# Side-chain swaps in a minibinder against nucleoside 2-deoxyribosyltransferase

The target was nucleoside 2-deoxyribosyltransferase from Actinomycetota.

Target sequence: MSNLPKPYVYVAGPLFDEGERWFIEKIDQLIQDAGFDTFLPHRDNPPKTAENVGEIFLNDKGGIDRCQVVVANLNGIMTDDGTAWEMGYAYAHDKYIIGLFTDWRARFPNGNEVVNLMMQCSINKLVRSLDELDQSLRDWLATQQK

Starting binder sequence: SEEWDARVDEILALVKKNDPHFYYYVERLLREAGESGDPDEMEEAVSFVISNSVPEFPPEGEADRARLVELLAELLELVRQ

Predicted complex (target, then binder):
């Protein structure tokens, strides 16, 4: 029996097409398999309507407020603006942020940045594969058990 | 169990009123824990609500917070039987 609450992760990333939803659900399952509960915005909100975007915003903000870790899918030509906002909010509230960037396209040819500097410099751990994500989650858990 | 579910129904009514922005998460957490029947998962779900929703009830919801704590304690008793 656990004496501490199960840690939980806010899962940030674009949800606009079938591929994005498939990938974020794969990320979500990986996080759960690593020993975390998750907040997954399209699962853990009511269906979006013209009238409830404010409610969804507050639900997502509340999910970040209470998480220990944010995992953010950074893939795409540009990182999703909602995801970028959530990362900024999480950084301001001292959350541990793991950024996942598996996209093969270079955004910054000089090689010093993978994504825009505001996101890259605010990320605690940048991972380039699902295997690295799994390892980083397990490493984080180890730091909590000292 | 029916005993678990009855208490979860009342808990969710209190959460919807007092901590509405976490309602859907709490609902999923407690329902899945109950369906699993795993005492460790059930206790973890209750502990989550104690740590993360109880403190968010507003001052005008003090009676509701007290009732929530009672219901969560009852869920723990069910798990430990």
């Amino acid at each position: 029996m656990s004496n501490l609450p199960k840690p939980y992760v806010y899962v940030a990333g674009p949800l606009f097409d079938e591929g994005e939803r498939w990938f974020i659900e794969k990320i979500d399952q990986l996080i759960q398999d690593a020993g975390f509960d998750t907040f997954l915005p399209h699962r853990d909100n009511p269906p979006k309507t013209a009238e409830n975007v404010g409610e969804i915003f507050l639900n997502d903000k509340g999910g970040i407020d209470r998480c220990q870790v944010v995992v953010a899918n950074l893939n795409g030509i540009m990182t999703d603006d909602g995801t970028a906002w959530e990362m900024g909010y999480a950084y301001a509230h001292d959350k541990y942020i793991i950024g996942l960037f598996t996209d093969w396209r270079a955004r910054f040819p000089n090689g010093n940045e993978v994504v825009n500097l505001m996101m890259q410099c605010s990320i605690n751990k940048l991972v380039r594969s699902l295997d690295e994500l799994d390892q980083s989650l397990r490493d984080w858990l180890a730091t909590q058990q000292k | 169990s029916e005993e678990w579910d009855a208490r979860v129904d009342e808990i969710l009514a209190l959460v919807k009123k007092n901590d509405p922005h976490f309602y859907y998460y709490v609902e999923r957490l407690l329902r899945e824990a109950g369906e699993s029947g795993d005492p460790d998962e059930m206790e973890e779900a209750v502990s989550f609500v104690i740590s993360n929703s109880v403190p968010e009830f507003p001052p005008e919801g003090e009676a509701d917070r007290a009732r929530l704590v009672e219901l969560l304690a009852e869920l723990l008793e069910l798990v430990r039987q």

All structures and changes in binding described here were computed predictions, not experimental observations.

## Variant 1: Ser47 to Leu

Ser47, in the binder's third helix, had no consistent contact with the target. Swapping it for Leu was predicted to improve binding, and this variant became the incumbent. Leu47 only grazed the target's Pro5. A longer nonpolar side chain may have suited the target's N-terminal loop, though so light a contact explained little.

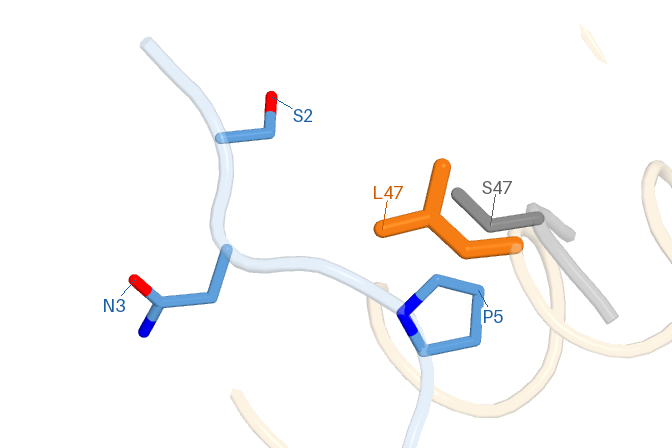
Ser47 to Leu, with the old side chain in gray, the new one in orange, and target residues Ser2, Asn3 and Pro5 in blue. Each close-up shows one of several predicted models, with close polar atoms joined by dashes; the discussion ignores those that don't recur across predictions.

## Variant 2: His21 to Glu and Tyr25 to Phe

His21, in a binder loop, lay against target Leu58 and Asn59 and hydrogen-bonded to the latter. Tyr25, in the binder's second helix, contacted target Thr38, Phe39 and Asp44 and hydrogen-bonded to the Thr38 backbone. Changing them to Glu and Phe was predicted to be severely damaging, and the incumbent stayed. No reliable binding pose emerged. Lost hydrogen bonds may have contributed, but neither swap could be blamed separately.

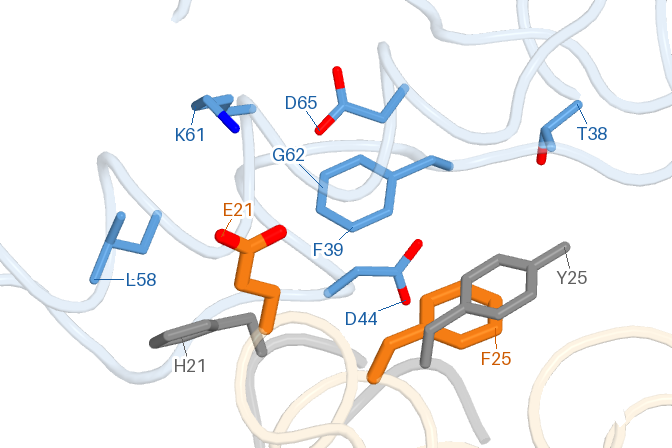
His21 to Glu and Tyr25 to Phe, with target residues including Thr38, Phe39, Asp44 and Leu58.

## Variant 3: Glu44 to Asp

The binder's Glu44, in the third helix, formed a salt bridge with target Lys6. Shortening it to Asp was predicted to be neutral, and the incumbent was retained. Asp44 kept the charge but scarcely reached Lys6, suggesting that the bridge contributed little in this setting.

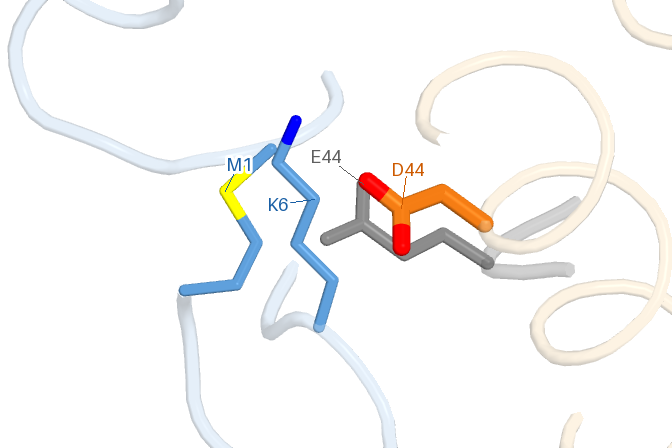
Glu44 to Asp, with target Met1 and Lys6.

## Variant 4: Glu56 to Pro

Pro replaced the binder's Glu56, a third-helix residue resting against target Arg66. The swap was expected to reduce affinity sharply and was dropped. The binder could not be placed with confidence, so contacts offered no explanation. Proline's constrained backbone may have distorted this part of the helix.

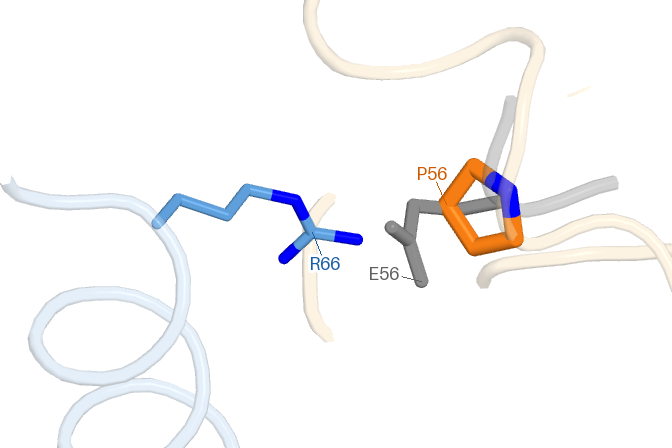
Glu56 to Pro, with target Arg66.

## Variant 5: Tyr25 to Pro

The binder's Tyr25, which touched target Thr38, Phe39 and Asp44 and hydrogen-bonded to the Thr38 backbone, became Pro. This was predicted to be advantageous, and the swap joined Leu47 in the incumbent.

Pro25 kept the Phe39 and Asp44 contacts but gave up Thr38. Elsewhere, binder Phe48 gained contact with target Asp37, while binder Phe22 lost target Phe39. Proline is often accommodated near the start of a helix, and its compact ring may have let the surfaces settle together more favorably.

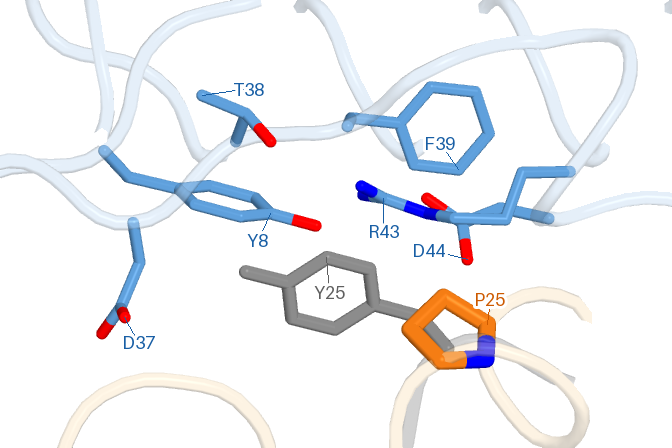
Tyr25 to Pro, with target residues including Asp37, Thr38, Phe39 and Asp44.

## Variant 6: His21 to Leu

Leu took the place of the binder's His21, which packed against target Leu58 and Asn59 and hydrogen-bonded to Asn59. The variant was far inferior by the score and was discarded. It had no dependable pose. Leucine offers similar bulk without side-chain hydrogen bonding, so histidine's polarity or flat shape probably mattered.

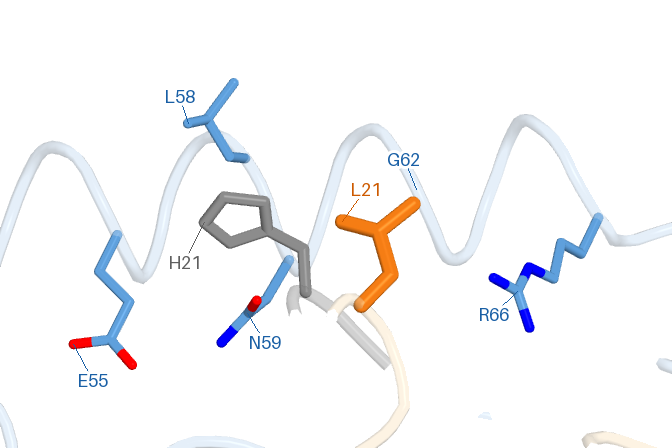
His21 to Leu, with target residues including Glu55, Leu58 and Asn59.

## Variant 7: Arg28 to Trp

Arg28, in the binder's second helix, formed a salt bridge with target Asp44 and lay against target Arg43 despite their like charges. A swap to Trp was predicted to impair binding greatly, leaving the incumbent in place.

Trp28 still touched Arg43, but the bridge vanished and the pose shifted. Binder Tyr24 gained contact with target Asn45, and binder His21 lost its packing against target Asn59. Pairing with Asp44 apparently outweighed any repulsion from Arg43, although the bulky indole may also have displaced the binder.

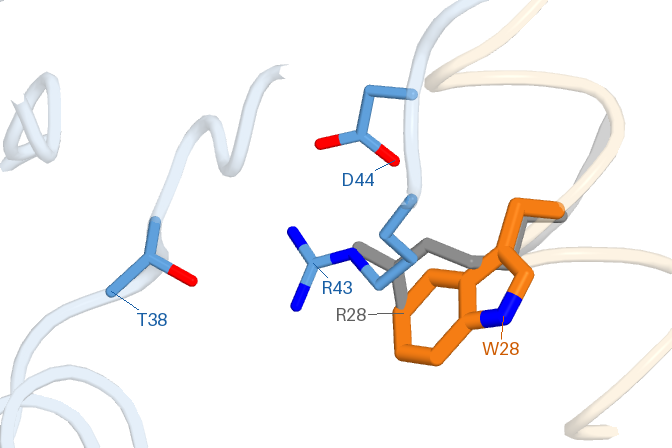
Arg28 to Trp, with target Thr38, Arg43 and Asp44.

## Variant 8: His21 to Val and Phe48 to Leu

Val replaced binder His21, the partner of target Leu58 and Asn59, and Leu replaced binder Phe48, which reached from the third helix to target Tyr8 and Asp37. The pair was predicted to be strongly deleterious and was not kept. The bound arrangement was uncertain. Removing both rings may have weakened two separate patches, but their shares of the loss were unresolved.

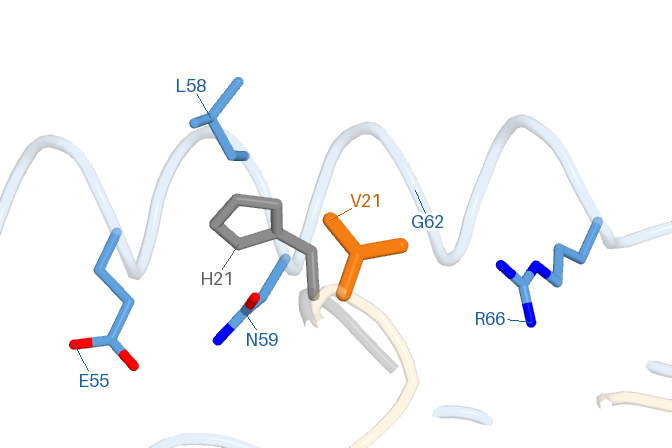
His21 to Val, with target residues including Leu58, Asn59 and Gly62.

## Variant 9: Phe48 to Trp and Asn52 to Arg

In the binder's third helix, Phe48 rested on target Tyr8 and Asp37, while Asn52 brushed target Tyr8 and Arg66. Swapping them for Trp and Arg was expected to reduce affinity, so the incumbent stood.

Trp48 hydrogen-bonded to Asp37. Arg52 formed a salt bridge with that same residue, packed against Tyr8, hydrogen-bonded to the backbone of target Lys6, and bonded to Arg66 through its own backbone. Binder Phe22 gained target Gly63, while binder Pro25 lost target Phe39. The added contacts did not explain the decline; crowding or the cost of burying polar groups may have outweighed them.

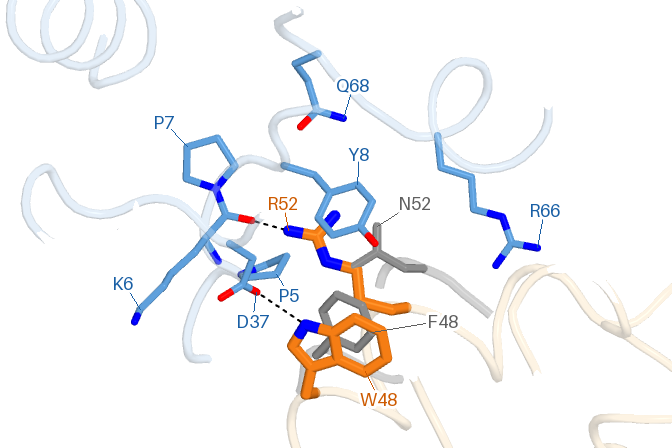
Phe48 to Trp and Asn52 to Arg, with target residues including Lys6, Tyr8, Asp37 and Arg66.

## Variant 10: Leu29 to Lys

Leu29, in the binder's second helix, made no persistent target contact and was changed to Lys. The swap was predicted to be highly beneficial and was carried forward. Lys29 formed a salt bridge with Asp37 on a target strand. The long, positively charged side chain likely helped by reaching a carboxylate with which leucine could not pair.

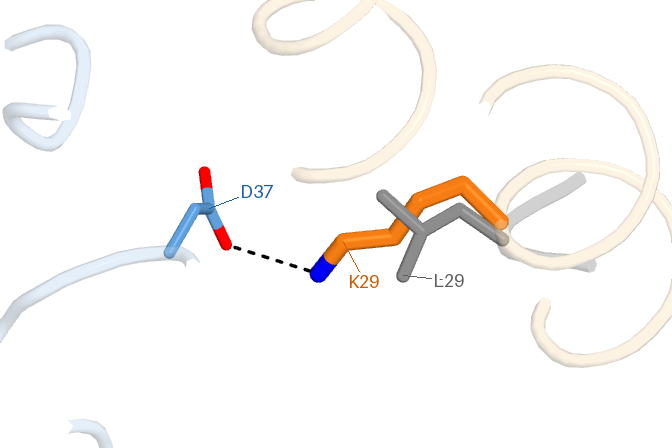
Leu29 to Lys, with target Asp37.

## Variant 11: Arg28 to Val and Lys29 to Ala

The binder's Arg28 and Lys29 formed salt bridges with target Asp44 and Asp37, respectively, and Arg28 also touched target Arg43. Replacing them with Val and Ala was predicted to impair binding, and neither swap was kept. Val28 still met Arg43, Ala29 had no lasting contact, and binder Tyr24 gained contact with Asp44. Losing both bridges was the likely cause, though their contributions were not separated.

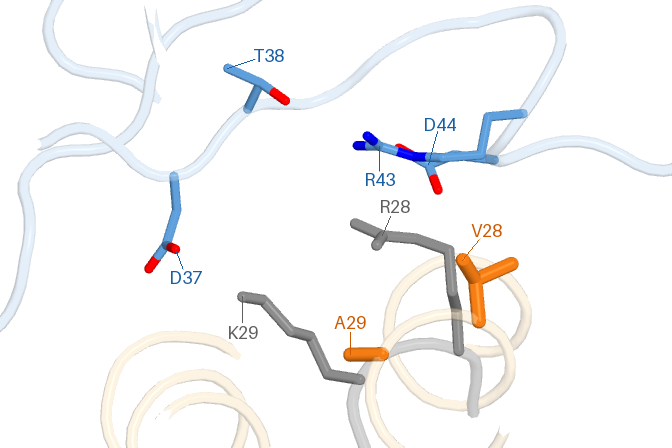
Arg28 to Val and Lys29 to Ala, with target Asp37, Thr38, Arg43 and Asp44.

## Variant 12: Phe48 to Asp

Binder Phe48, lying against target Tyr8 and Asp37, was swapped for Asp. A large loss of affinity was predicted, and the incumbent remained. Asp48 lost the ring's packing and put a negative charge close to Asp37, probably adding repulsion to a poorer fit.

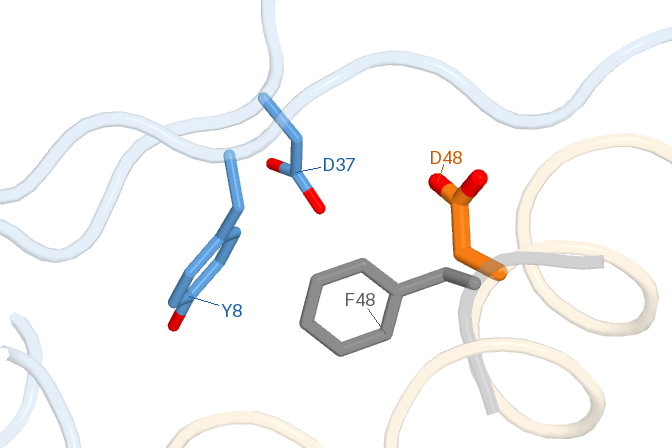
Phe48 to Asp, with target Tyr8 and Asp37.

## Variant 13: His21 to Gly

Changing binder His21 to Gly removed the side chain that engaged target Leu58 and Asn59. The variant was inferior by the score and was set aside. Gly21 made only faint contact with Asn59, and binder Glu56 lost target Arg66. Unlike Leu, Gly still allowed a defined pose, so an empty site may have been less disruptive than a mismatched side chain.

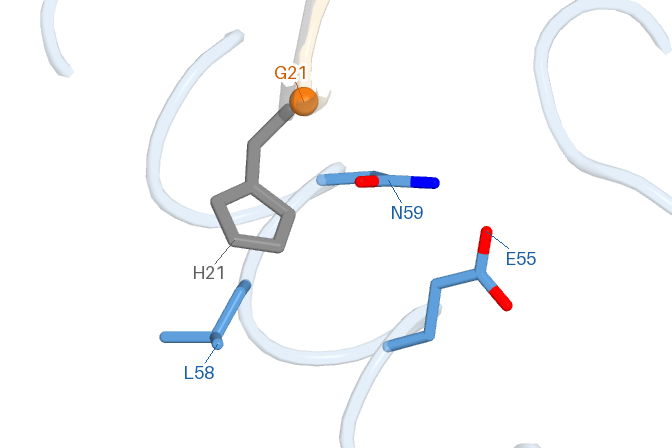
His21 to Gly, with target Glu55, Leu58 and Asn59.

## Variant 14: Tyr24 to Ala

Tyr24, in the binder's second helix, leaned on Pro46 in a target loop. Trimming it to Ala was predicted to be tolerated, without a gain that would displace the incumbent. Ala24 merely skimmed target Asp44. The aromatic contact with Pro46 therefore seemed dispensable.

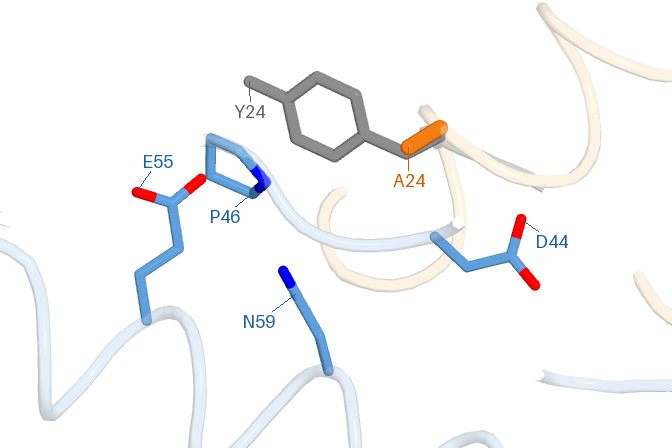
Tyr24 to Ala, with target residues including Asp44 and Pro46.

## Variant 15: Glu44 to Asp and Ser51 to Val

In the binder's third helix, Glu44 formed a salt bridge with target Lys6, and Ser51 lightly touched target Pro5. Swapping them for Asp and Val was expected to enhance affinity, and both entered the incumbent.

Asp44 held the bridge to Lys6 and hydrogen-bonded to target Asn3, while Val51 packed against Pro5. Binder Asp40 gained a backbone hydrogen bond to Asn3, and binder Leu47 reached target Leu4. Because Asp44 alone had been neutral, valine's nonpolar fit against proline was a plausible contributor. However, Val51 was never tested alone and the incumbent had changed in between, so the swaps may have acted together.

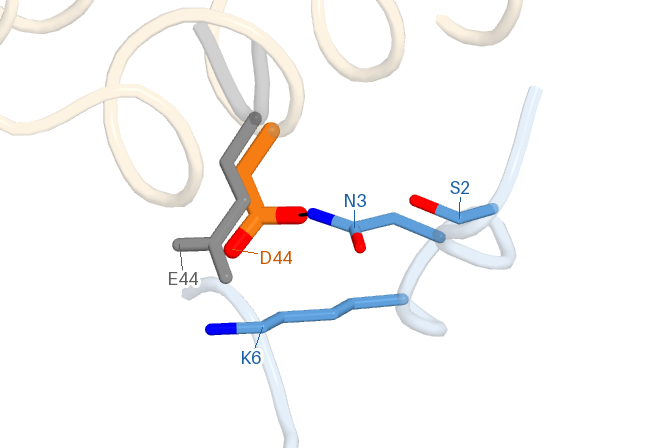
Glu44 to Asp, with target Ser2, Asn3 and Lys6.

## Variant 16: Leu76 to Ala

Leu76, in the binder's fourth helix, contacted target Met1. Its replacement with Ala was predicted to be neutral and was not adopted. Ala76 hardly reached Met1, but binder Glu43 and Val46 both picked up that residue, and Glu43 also met target Ser2. These contacts may have compensated for the smaller side chain.

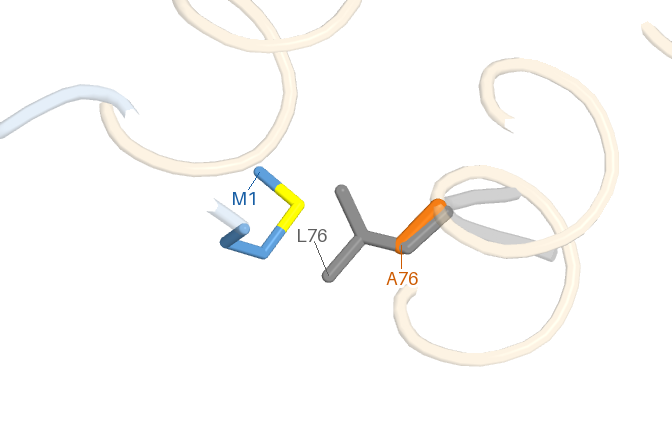
Leu76 to Ala, with target Met1.

## Variant 17: Phe22 to Gly

The binder's loop residue Phe22, which sat against target Tyr8 and Arg66, became Gly. Predicted binding was essentially unchanged, and the incumbent kept Phe. Gly22 only grazed Arg66, and binder Glu56 lost its contact there. Binder Tyr24 and Asn52 gained packing against target Asp44 and Tyr8, respectively, perhaps offsetting the missing ring.

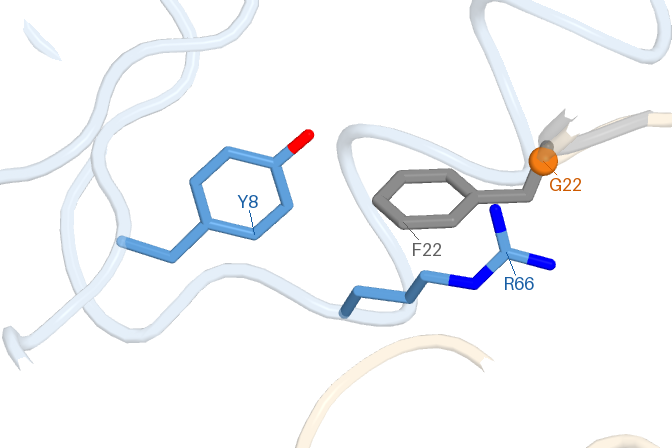
Phe22 to Gly, with target Tyr8 and Arg66.

## Variant 18: Phe48 to Tyr

A swap to Tyr added a hydroxyl to binder Phe48, the ring against target Tyr8 and Asp37. This was predicted to be very damaging and was rejected. Tyr48 kept both contacts and hydrogen-bonded to Tyr8, while binder Asp44 lost its salt bridge with target Lys6. These changes did not readily explain so large a drop. Stripping water from the hydroxyl, or making room for it, may have cost more than the new bond returned.

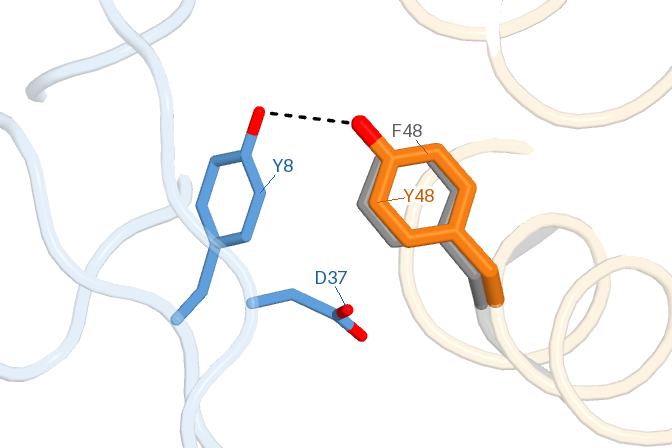
Phe48 to Tyr, with target Tyr8 and Asp37.

## The final incumbent

The best design was variant 15, which carried Tyr25 to Pro, Leu29 to Lys, Glu44 to Asp, Ser47 to Leu and Ser51 to Val. It was far superior to the starting binder by the score, and its interface was predicted with confidence.

Final binder sequence: SEEWDARVDEILALVKKNDPHFYYPVERKLREAGESGDPDEMEDAVLFVIVNSVPEFPPEGEADRARLVELLAELLELVRQ

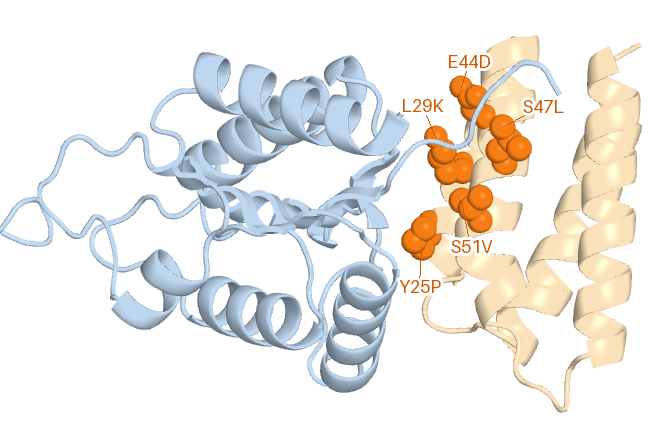
The whole final complex, with the target in pale blue, the binder in pale orange, and side chains that differ from the start as orange spheres.

## What the predictions favored against this target

The predictions favored positive side chains facing the target's Asp37 and Asp44, supplied by binder Lys29 and Arg28. They also favored His at binder position 21, hydrogen-bonded to target Asn59, and Phe at position 48, against target Tyr8 and Asp37. Every variant that replaced any of these residues fared worse, although some carried a second swap.

Around them, compact Pro was preferred to Tyr at binder position 25. Along the target's N-terminal loop, the binder did best with nonpolar Leu47 and the pairing of acidic Asp44 with nonpolar Val51. Binder Phe22, Tyr24 and Leu76 could each be trimmed individually with little predicted effect.

The binder changes to avoid were uncharged replacements for Arg28, aliphatic residues or Gly at position 21, an acid or hydroxyl at position 48, and Pro at position 56. Extra hydrogen bonds around target Tyr8 and Asp37 brought no predicted benefit in the variants that gave up binder Phe48.